Engineer: The target is a bacterial replication protein.

Target sequence: MTHRTKVVPNDKQALLDGKNYEMYNLDLMRKVFPRIIAEHDTAHNRVQRKPQIRDVIALYFYLLSYVDGKHTREDGTKSDRFGASFPSHEKISADLGIAAKRIKPLVDVLEANGLVRTKLKWNGKWYYVSFCPRITDEGYLVNADGEKVVPDNFMYLAR

Starting nanobody sequence: QVQLVESGGGLVQAGGSLRLSCAASGFTDDIYLMAWYRQAPGKEREWVAAITVSWGTTRYADSVKGRFTISRDNAKNTVYLQMNSLKPEDTAVYYCNVRLSYWATKGNNYWGQGTQVTVSA

Predicted structure:
């Protein structure tokens, strides 16, 4: 009788059982980021060398992966870390291979589209990442008032 | 409740300077960006300059680069537009604009009443 090597499950259930995952709205990749790329390319249609906008996708998901899930501190008070991601620019640059000077313009694009809110804290920059519960067919986020978040075109341009 | 109050407009000769101010009050939601727009008679409103609240990143329309400077007083939620080397084509009503973050619960876009800037030849 021959024995096969046991197969370790590599399916969706195994990921769910491991509990090291995060959910995101599928229309981010299907609708929002394709629209951002198109708008950025249109804003730079007269420039011979276009900035690398696709790094905005890597940056968003990198920030999402570090979102803090704790509601309360050990003393029972509400944590201001909940929903926040706070990697340093050095760490982002080292992990993603994005030049440090490019991070600020990429964050500006994310913020203009409602995907990130930045806050200056005493210990650095904090990023609150949107989980985007509603997205239009055209790929715009919808805020609490039911209004589309339409980025200002000047936010795609260099200073 | 929410108010945007512009000031500092007026009449000035070409080559002169003016400083516009916009005081923002009554906002309970996070402001993401403050900007200046202008509208000349018979023309569409056009963007002039913007400053982000978190980073302080400034951006300018090509027509004003090198002549205008936008700045913000964090403590007072006030934005300024320093306008130097003014030209007759800068004549317009200047509007303060406040954009709220995606997380705002009371609209996302607010406008001041405007302040007149007139530049004589």
């Amino acid at each position: 009788m021959t024995h096969r090597t046991k197969v370790v499950p590599n399916d969706k259930q195994a990921l769910l059982d491991g509990k090291n995952y995060e959910m995101y709205n599928l229309d981010l990749m299907r609708k929002v980021f394709p629209r951002i790329i198109a708008e950025h390319d249109t804003a730079h249609n007269r420039v011979q060398r276009k900035p690398q906008i696709r790094d905005v996708i890597a940056l968003y998901f990198y920030l999402l992966s570090y979102v803090d899930g704790k509601h309360t501190r050990e003393d029972g008070t509400k944590s201001d870390r909940f929903g926040a991601s706070f990697p340093s620019h050095e760490k982002i640059s080292a992990d993603l291979g994005i030049a440090a000077k490019r991070i600020k313009p990429l964050v500006d694009v994310l913020e203009a589209n409602g995907l990130v809110r930045t806050k200056l804290k005493w210990n650095g920059k904090w990023y609150y990442v949107s989980f985007c519960p509603r997205i239009t067919d055209e790929g715009y986020l919808v805020n609490a008032d039911g209004e589309k978040v339409v980025p200002d075109n000047f936010m795609y341009l260099a200073r | 409740q929410v108010q945007l109050v512009e000031s500092g407009g007026g009449l000035v000769q070409a080559g002169g300077s003016l400083r516009l101010s916009c005081a923002a009050s009554g906002f309970t939601d996070d402001i993401y960006l403050m900007a200046w727009y202008r509208q000349a008679p018979g023309k569409e409103r056009e963007w002039v300059a913007a400053i982000t609240v978190s980073w302080g990143t400034t951006r300018y329309a090509d027509s004003v680069k090198g002549r205008f400077t936008i700045s913000r007083d964090n403590a007072k939620n006030t934005v300024y537009l320093q306008m130097n080397s003014l030209k007759p084509e800068d004549t317009a009503v200047y509007y303060c604009n406040v954009r709220l973050s995606y997380w705002a619960t009371k609209g996302n876009n607010y406008w001041g009443q405007g302040t007149q800037v007139t530049v004589s030849a």

Analyst: Every structure and binding outcome here is computed rather than measured.

Engineer: Numbering sequentially along each chain, tell me whether the binder mutant T105->D gains or loses affinity.

Analyst: Neither; predicted affinity is about the same. In CDR3, T105 only grazes the target's D145, and aspartate finds no lasting partner, so this position seems to contribute little. The starting sequence remains our working design.

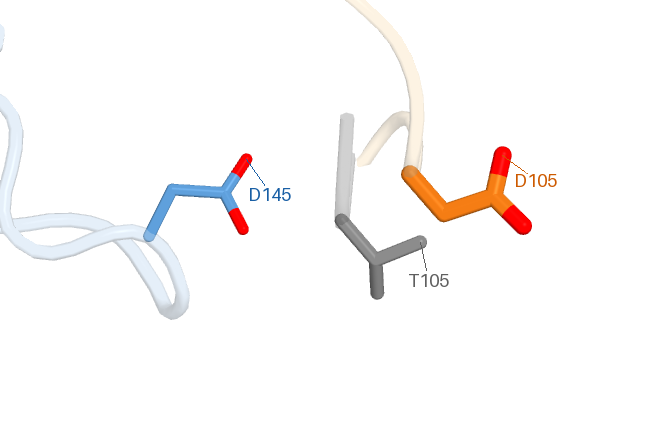
T105->D is shown near target D145, with the old side chain gray, the new one orange and the target's residues blue. Throughout, dashed lines are the polar contacts of just the one model drawn; some don't hold up in repeat predictions, and the text doesn't count them.

Engineer: In which direction does T57->R push binding?

Analyst: Sharply downward, by prediction. In CDR2, T57 rests against the target's R159, and the mutant has no reliable bound arrangement. A long, positive side chain may crowd or repel that arginine. T57 stays.

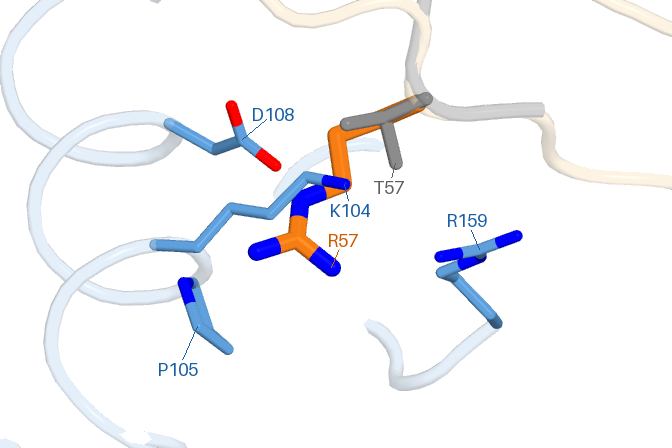
T57->R is overlaid on the earlier pose, near target K104, D108 and R159.

Engineer: Compare the mutant carrying T57->Q, R99->E and T105->R with the working design: which binds more tightly?

Analyst: The working design, by a wide predicted margin. There, binder T57 meets target R159, binder T105 brushes target D145, and R99 in CDR3 forms a salt bridge with target D152. The mutant cannot be placed with confidence. Reversing the charge at 99 is a plausible cause, but the replacements aren't separated.

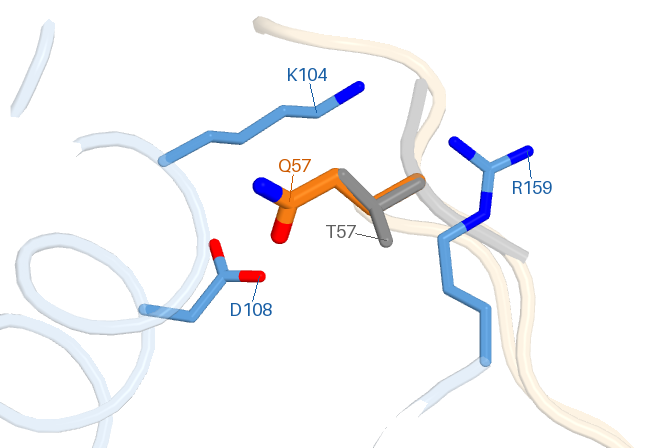
T57->Q is overlaid on the earlier pose, near target K104, D108 and R159.

Engineer: Should W55->Q be avoided?

Analyst: No, it boosts predicted binding. This CDR2 tryptophan lies against target H89, K104, V107, K125 and Y127. Glutamine gives up the target's H89 and Y127, but reaches its D108 and hydrogen-bonds to its K125. Nearby, binder T57 trades contact with target R159 for a hydrogen bond to target D108. A slimmer amide that both donates and accepts hydrogen bonds probably suits this charged patch. Q55 joins the working design.

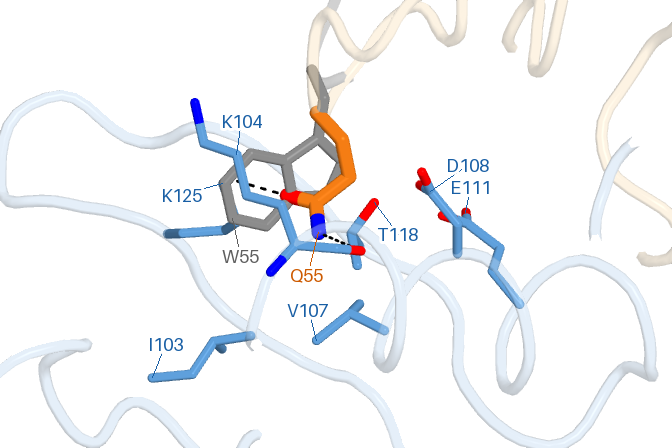
W55->Q is shown among target K104, V107, D108 and K125.

Engineer: Say we engineer Y32->H, Q55->R and T57->N into the binder. Gain, loss, or no real change?

Analyst: A large predicted loss, so none is kept. Beforehand, Y32 in CDR1 touches target E111, while binder Q55 and T57 hydrogen-bond to target K125 and D108 respectively. No dependable pose emerges afterward. Arginine at 55 might repel the target's K104 and K125, though any of the replacements could be responsible.

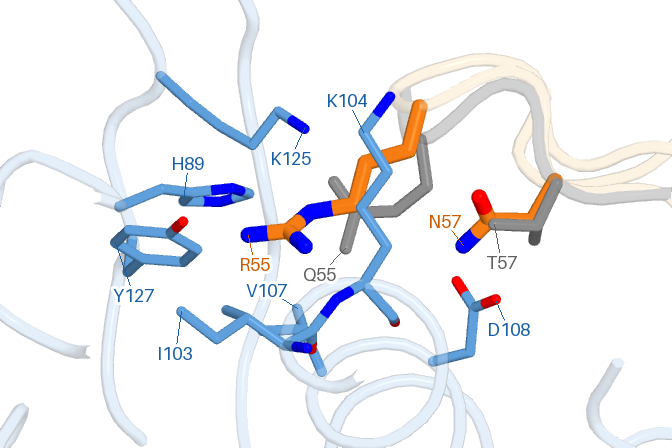
Q55->R and T57->N are overlaid on the earlier pose, near target K104, D108 and K125.

Engineer: Does the G107->Y mutant gain or lose affinity?

Analyst: It loses a great deal of predicted affinity. G107 in CDR3 has no persistent target contact in the working design, and the mutant's placement is uncertain, so contacts don't explain this. The loop may need glycine's small size or flexibility. G107 stays.

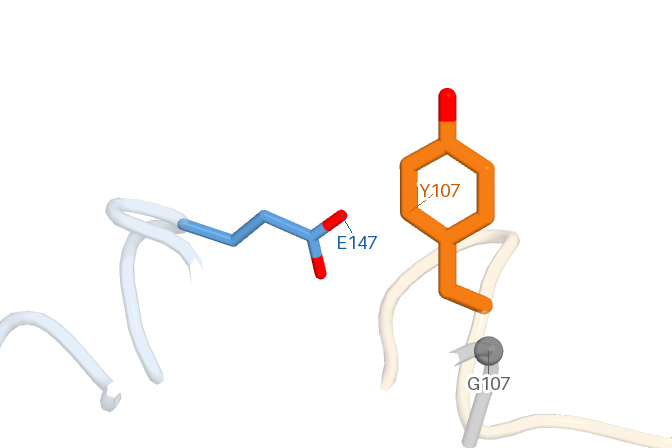
G107->Y is overlaid on the earlier pose, near target E147.

Engineer: Which way does A104->S move binding?

Analyst: Nowhere much, as modelled. This CDR3 alanine has no regular partner, and serine only skims the target's D145. The added hydroxyl seems to offer little, and the working design is unchanged.

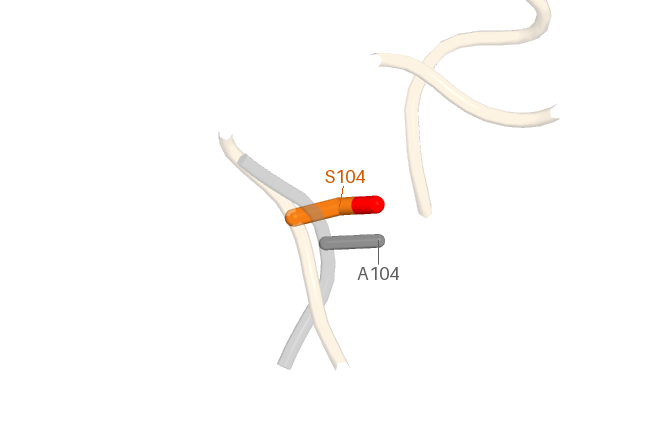
A104->S is shown with no target residue close enough to draw.

Engineer: Which binds more tightly, the S54->H mutant or the working design?

Analyst: The working design is predicted to bind far more tightly. S54 in CDR2 sits against target T118, whereas histidine leaves no convincing bound pose. Its ring may be too bulky for such a close approach, and serine is retained.

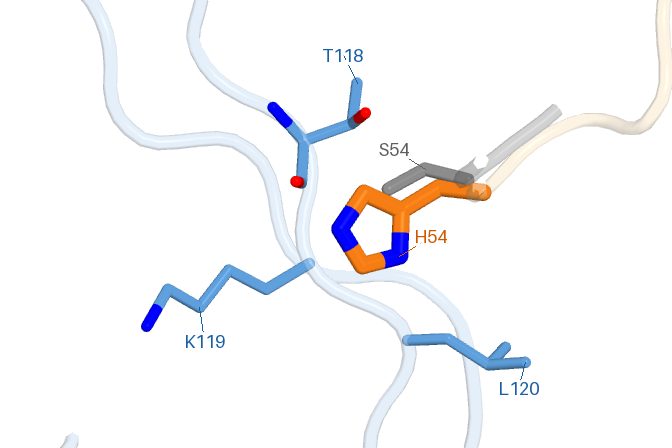
S54->H is overlaid on the earlier pose, near target T118, K119 and L120.

Engineer: Should T105->N be avoided?

Analyst: Not necessarily; it is predicted to be neutral. Binder T105 now has no stable contact, and asparagine just brushes target D145. As with aspartate, the position looks peripheral. The working design keeps threonine.

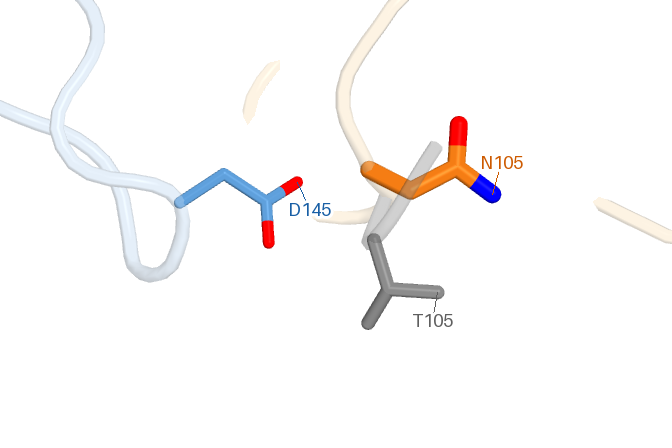
T105->N is shown near target D145.

Engineer: Say we put R99->K into the binder. Gain, loss, or no real change?

Analyst: No real change in computed binding. Lysine preserves the salt bridge to target D152, suggesting that positive charge matters more here than arginine's particular shape. R99 stays.

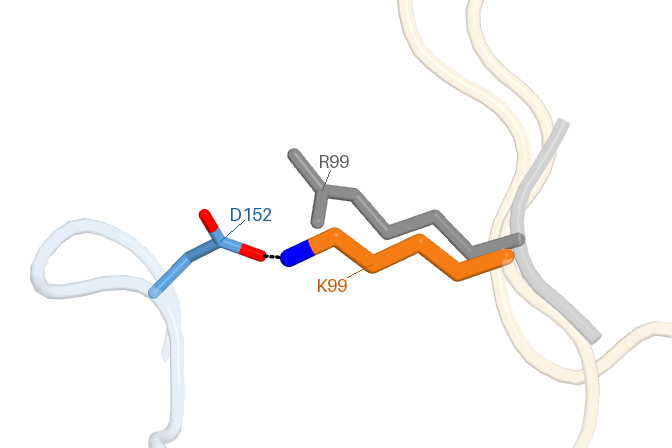
R99->K is shown beside target D152.

Engineer: Tell me whether R99->D gains or loses affinity.

Analyst: It loses heavily in the prediction and is set aside. The binder's salt-bridge partner for target D152 becomes another acid, and no trustworthy pose remains. Lost attraction and added repulsion would fit both the tolerance of lysine and the decline of the combination containing R99->E.

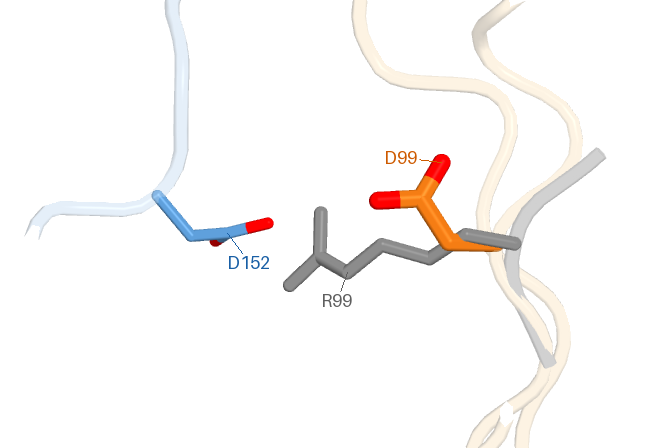
R99->D is overlaid on the earlier pose, beside target D152.

Engineer: In which direction do T52->K, S54->L and Q55->H together push binding?

Analyst: Steeply downward, as computed. In the working design's CDR2, T52 touches target D108, S54 touches target T118, and Q55 hydrogen-bonds to target K125. The mutant has no well-defined placement. Extra bulk at 54 would echo the S54->H result, but no single replacement can be blamed. None carries forward.

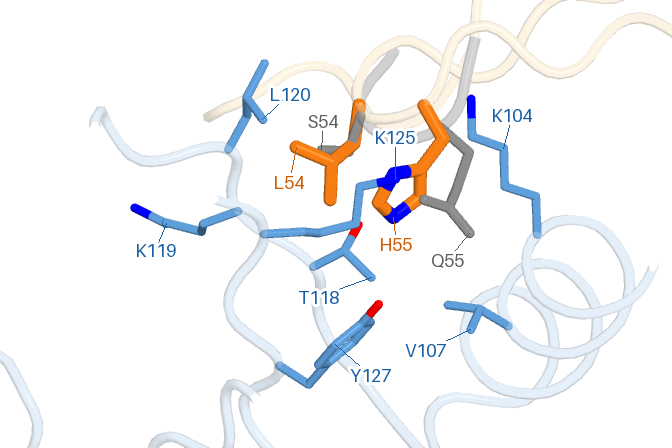
Q55->H and S54->L are overlaid on the earlier pose, near target K104, T118 and K125.

Engineer: Compare the mutant carrying L33->R, Y102->F and A104->S with the working design: which binds more tightly?

Analyst: The mutant, according to the prediction. In CDR1, L33 leans on target F154. Arginine keeps that contact, reaches target M155 and forms a salt bridge with target D152. In CDR3, phenylalanine at 102 keeps tyrosine's contacts with the target's G114 and V149, while exchanging its E111 for A112. Binder S104 lightly touches target D145, where alanine had no steady partner.

The new salt bridge is an appealing explanation, especially as A104->S alone is neutral, but L33->R is never isolated. All three enter the working design.

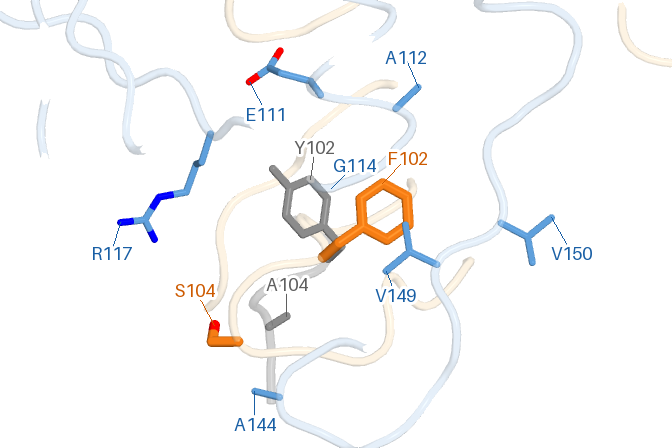
Y102->F and A104->S are shown with target E111, A112, G114 and V149.

Engineer: Should S101->W be avoided?

Analyst: No, it raises predicted affinity. S101 in CDR3 hardly reaches target R117, while tryptophan lies against both that arginine and target E111. Its broad ring probably covers surface that serine leaves open. Elsewhere, binder S54 gains hydrogen bonds to target T118, and binder Y32 shifts from target A112, D152 and M155 to E111. W101 is carried forward.

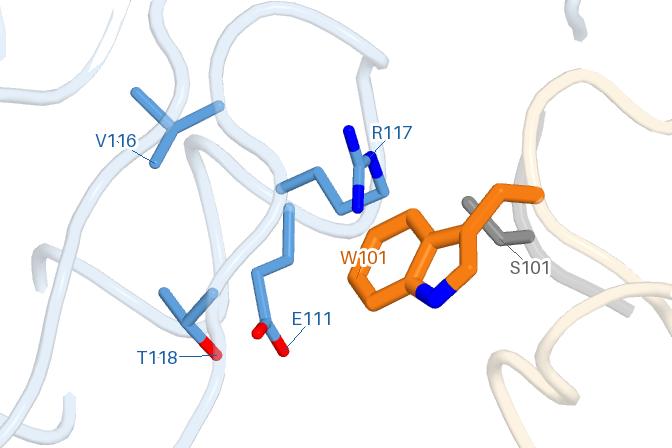
S101->W is shown with target E111, V116, R117 and T118.

Engineer: Say we now introduce Q55->W. Gain, loss, or no real change?

Analyst: A predicted loss. Tryptophan regains contact with target H89 and hydrogen-bonds to target E111 and T118, but sacrifices glutamine's hydrogen bonds to the target's K104, D108 and K125. That polar network seems to be worth more, consistent with the earlier comparison of these residues. Q55 stays.

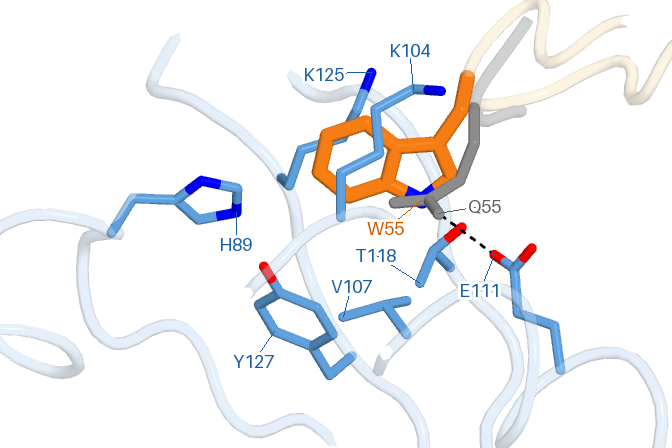
Q55->W is shown among target H89, K104, E111, T118 and K125.

Engineer: Does the W101->Q mutant gain or lose affinity?

Analyst: It loses modelled affinity. Glutamine still touches target R117, and it hydrogen-bonds to target E111 where tryptophan packed against it. Since serine also trails tryptophan, broad contact appears more useful here than a polar group. W101 stays.

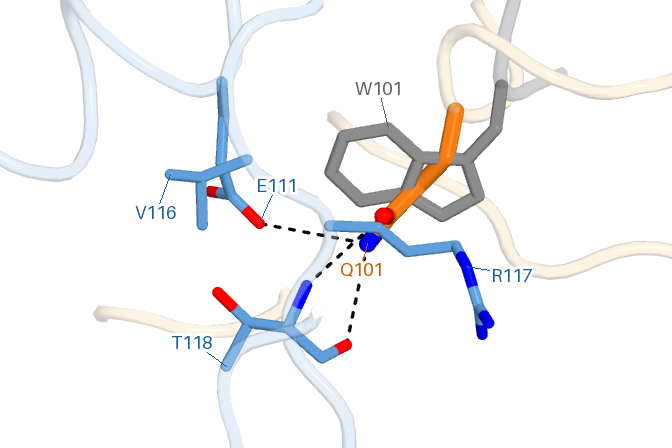
W101->Q is shown with target E111, V116, R117 and T118.

Engineer: In which direction does D30->E push binding?

Analyst: Nowhere; predicted binding stays about level. D30 in CDR1 scarcely reaches target R117 and K119, while the longer glutamate forms salt bridges with both. The contacts don't explain the lack of benefit, though the cost of shedding water and ordering a flexible side chain may offset the attraction. D30 stays.

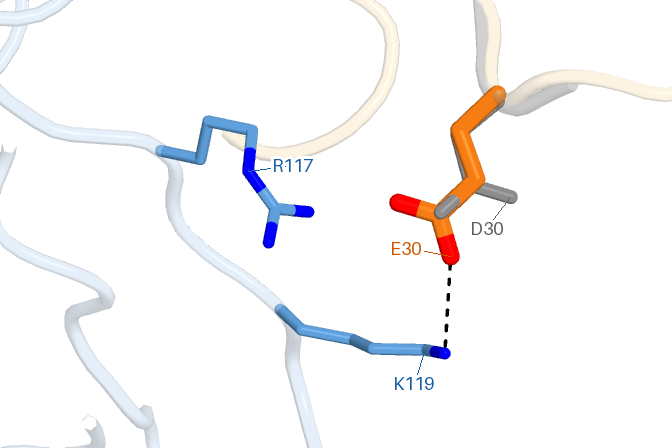
D30->E is shown beside target R117 and K119.

Engineer: Which design is best overall?

Analyst: The one carrying L33->R, W55->Q, S101->W, Y102->F and A104->S. It is predicted to bind far better than the start, with a confidently modelled interface.

Final sequence: QVQLVESGGGLVQAGGSLRLSCAASGFTDDIYRMAWYRQAPGKEREWVAAITVSQGTTRYADSVKGRFTISRDNAKNTVYLQMNSLKPEDTAVYYCNVRLWFWSTKGNNYWGQGTQVTVSA

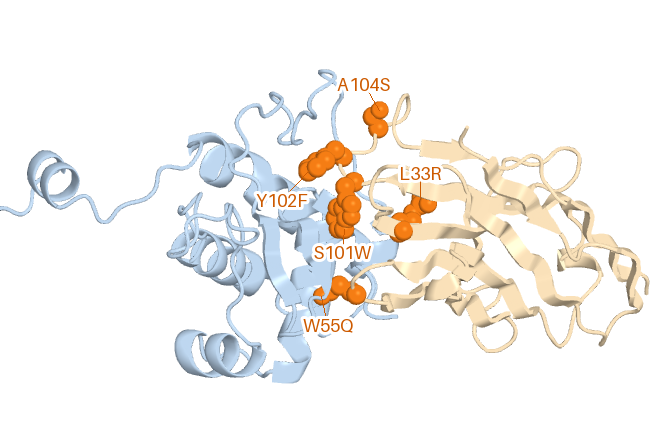
The whole final complex shows the target in pale blue and the binder in pale orange, with side chains that differ from the start as orange spheres.

Engineer: What does this target want from a binder?

Analyst: The predictions favor positive charge facing target D152, supplied by binder R33 and R99, with lysine also tolerated at 99. In CDR2 they favor uncharged polar side chains: a small S54 against target T118, Q55 among target K104, D108 and K125, and T57 beside target K104 and D108. Binder R59, never varied, adds a salt bridge to that same aspartate.

They also favor a broad aromatic ring at binder 101, against target E111 and R117. Further packing comes from binder W47 and A50 on target F154, and binder W103 on target A112 and V149, though alternatives there are untested.

The predictions argue against an acid at binder 99, histidine at 54, tryptophan at 55, arginine at 57 and tyrosine at 107. Modest polar replacements at binder 30, 104 and 105 make little computed difference on their own, even when they add a salt bridge.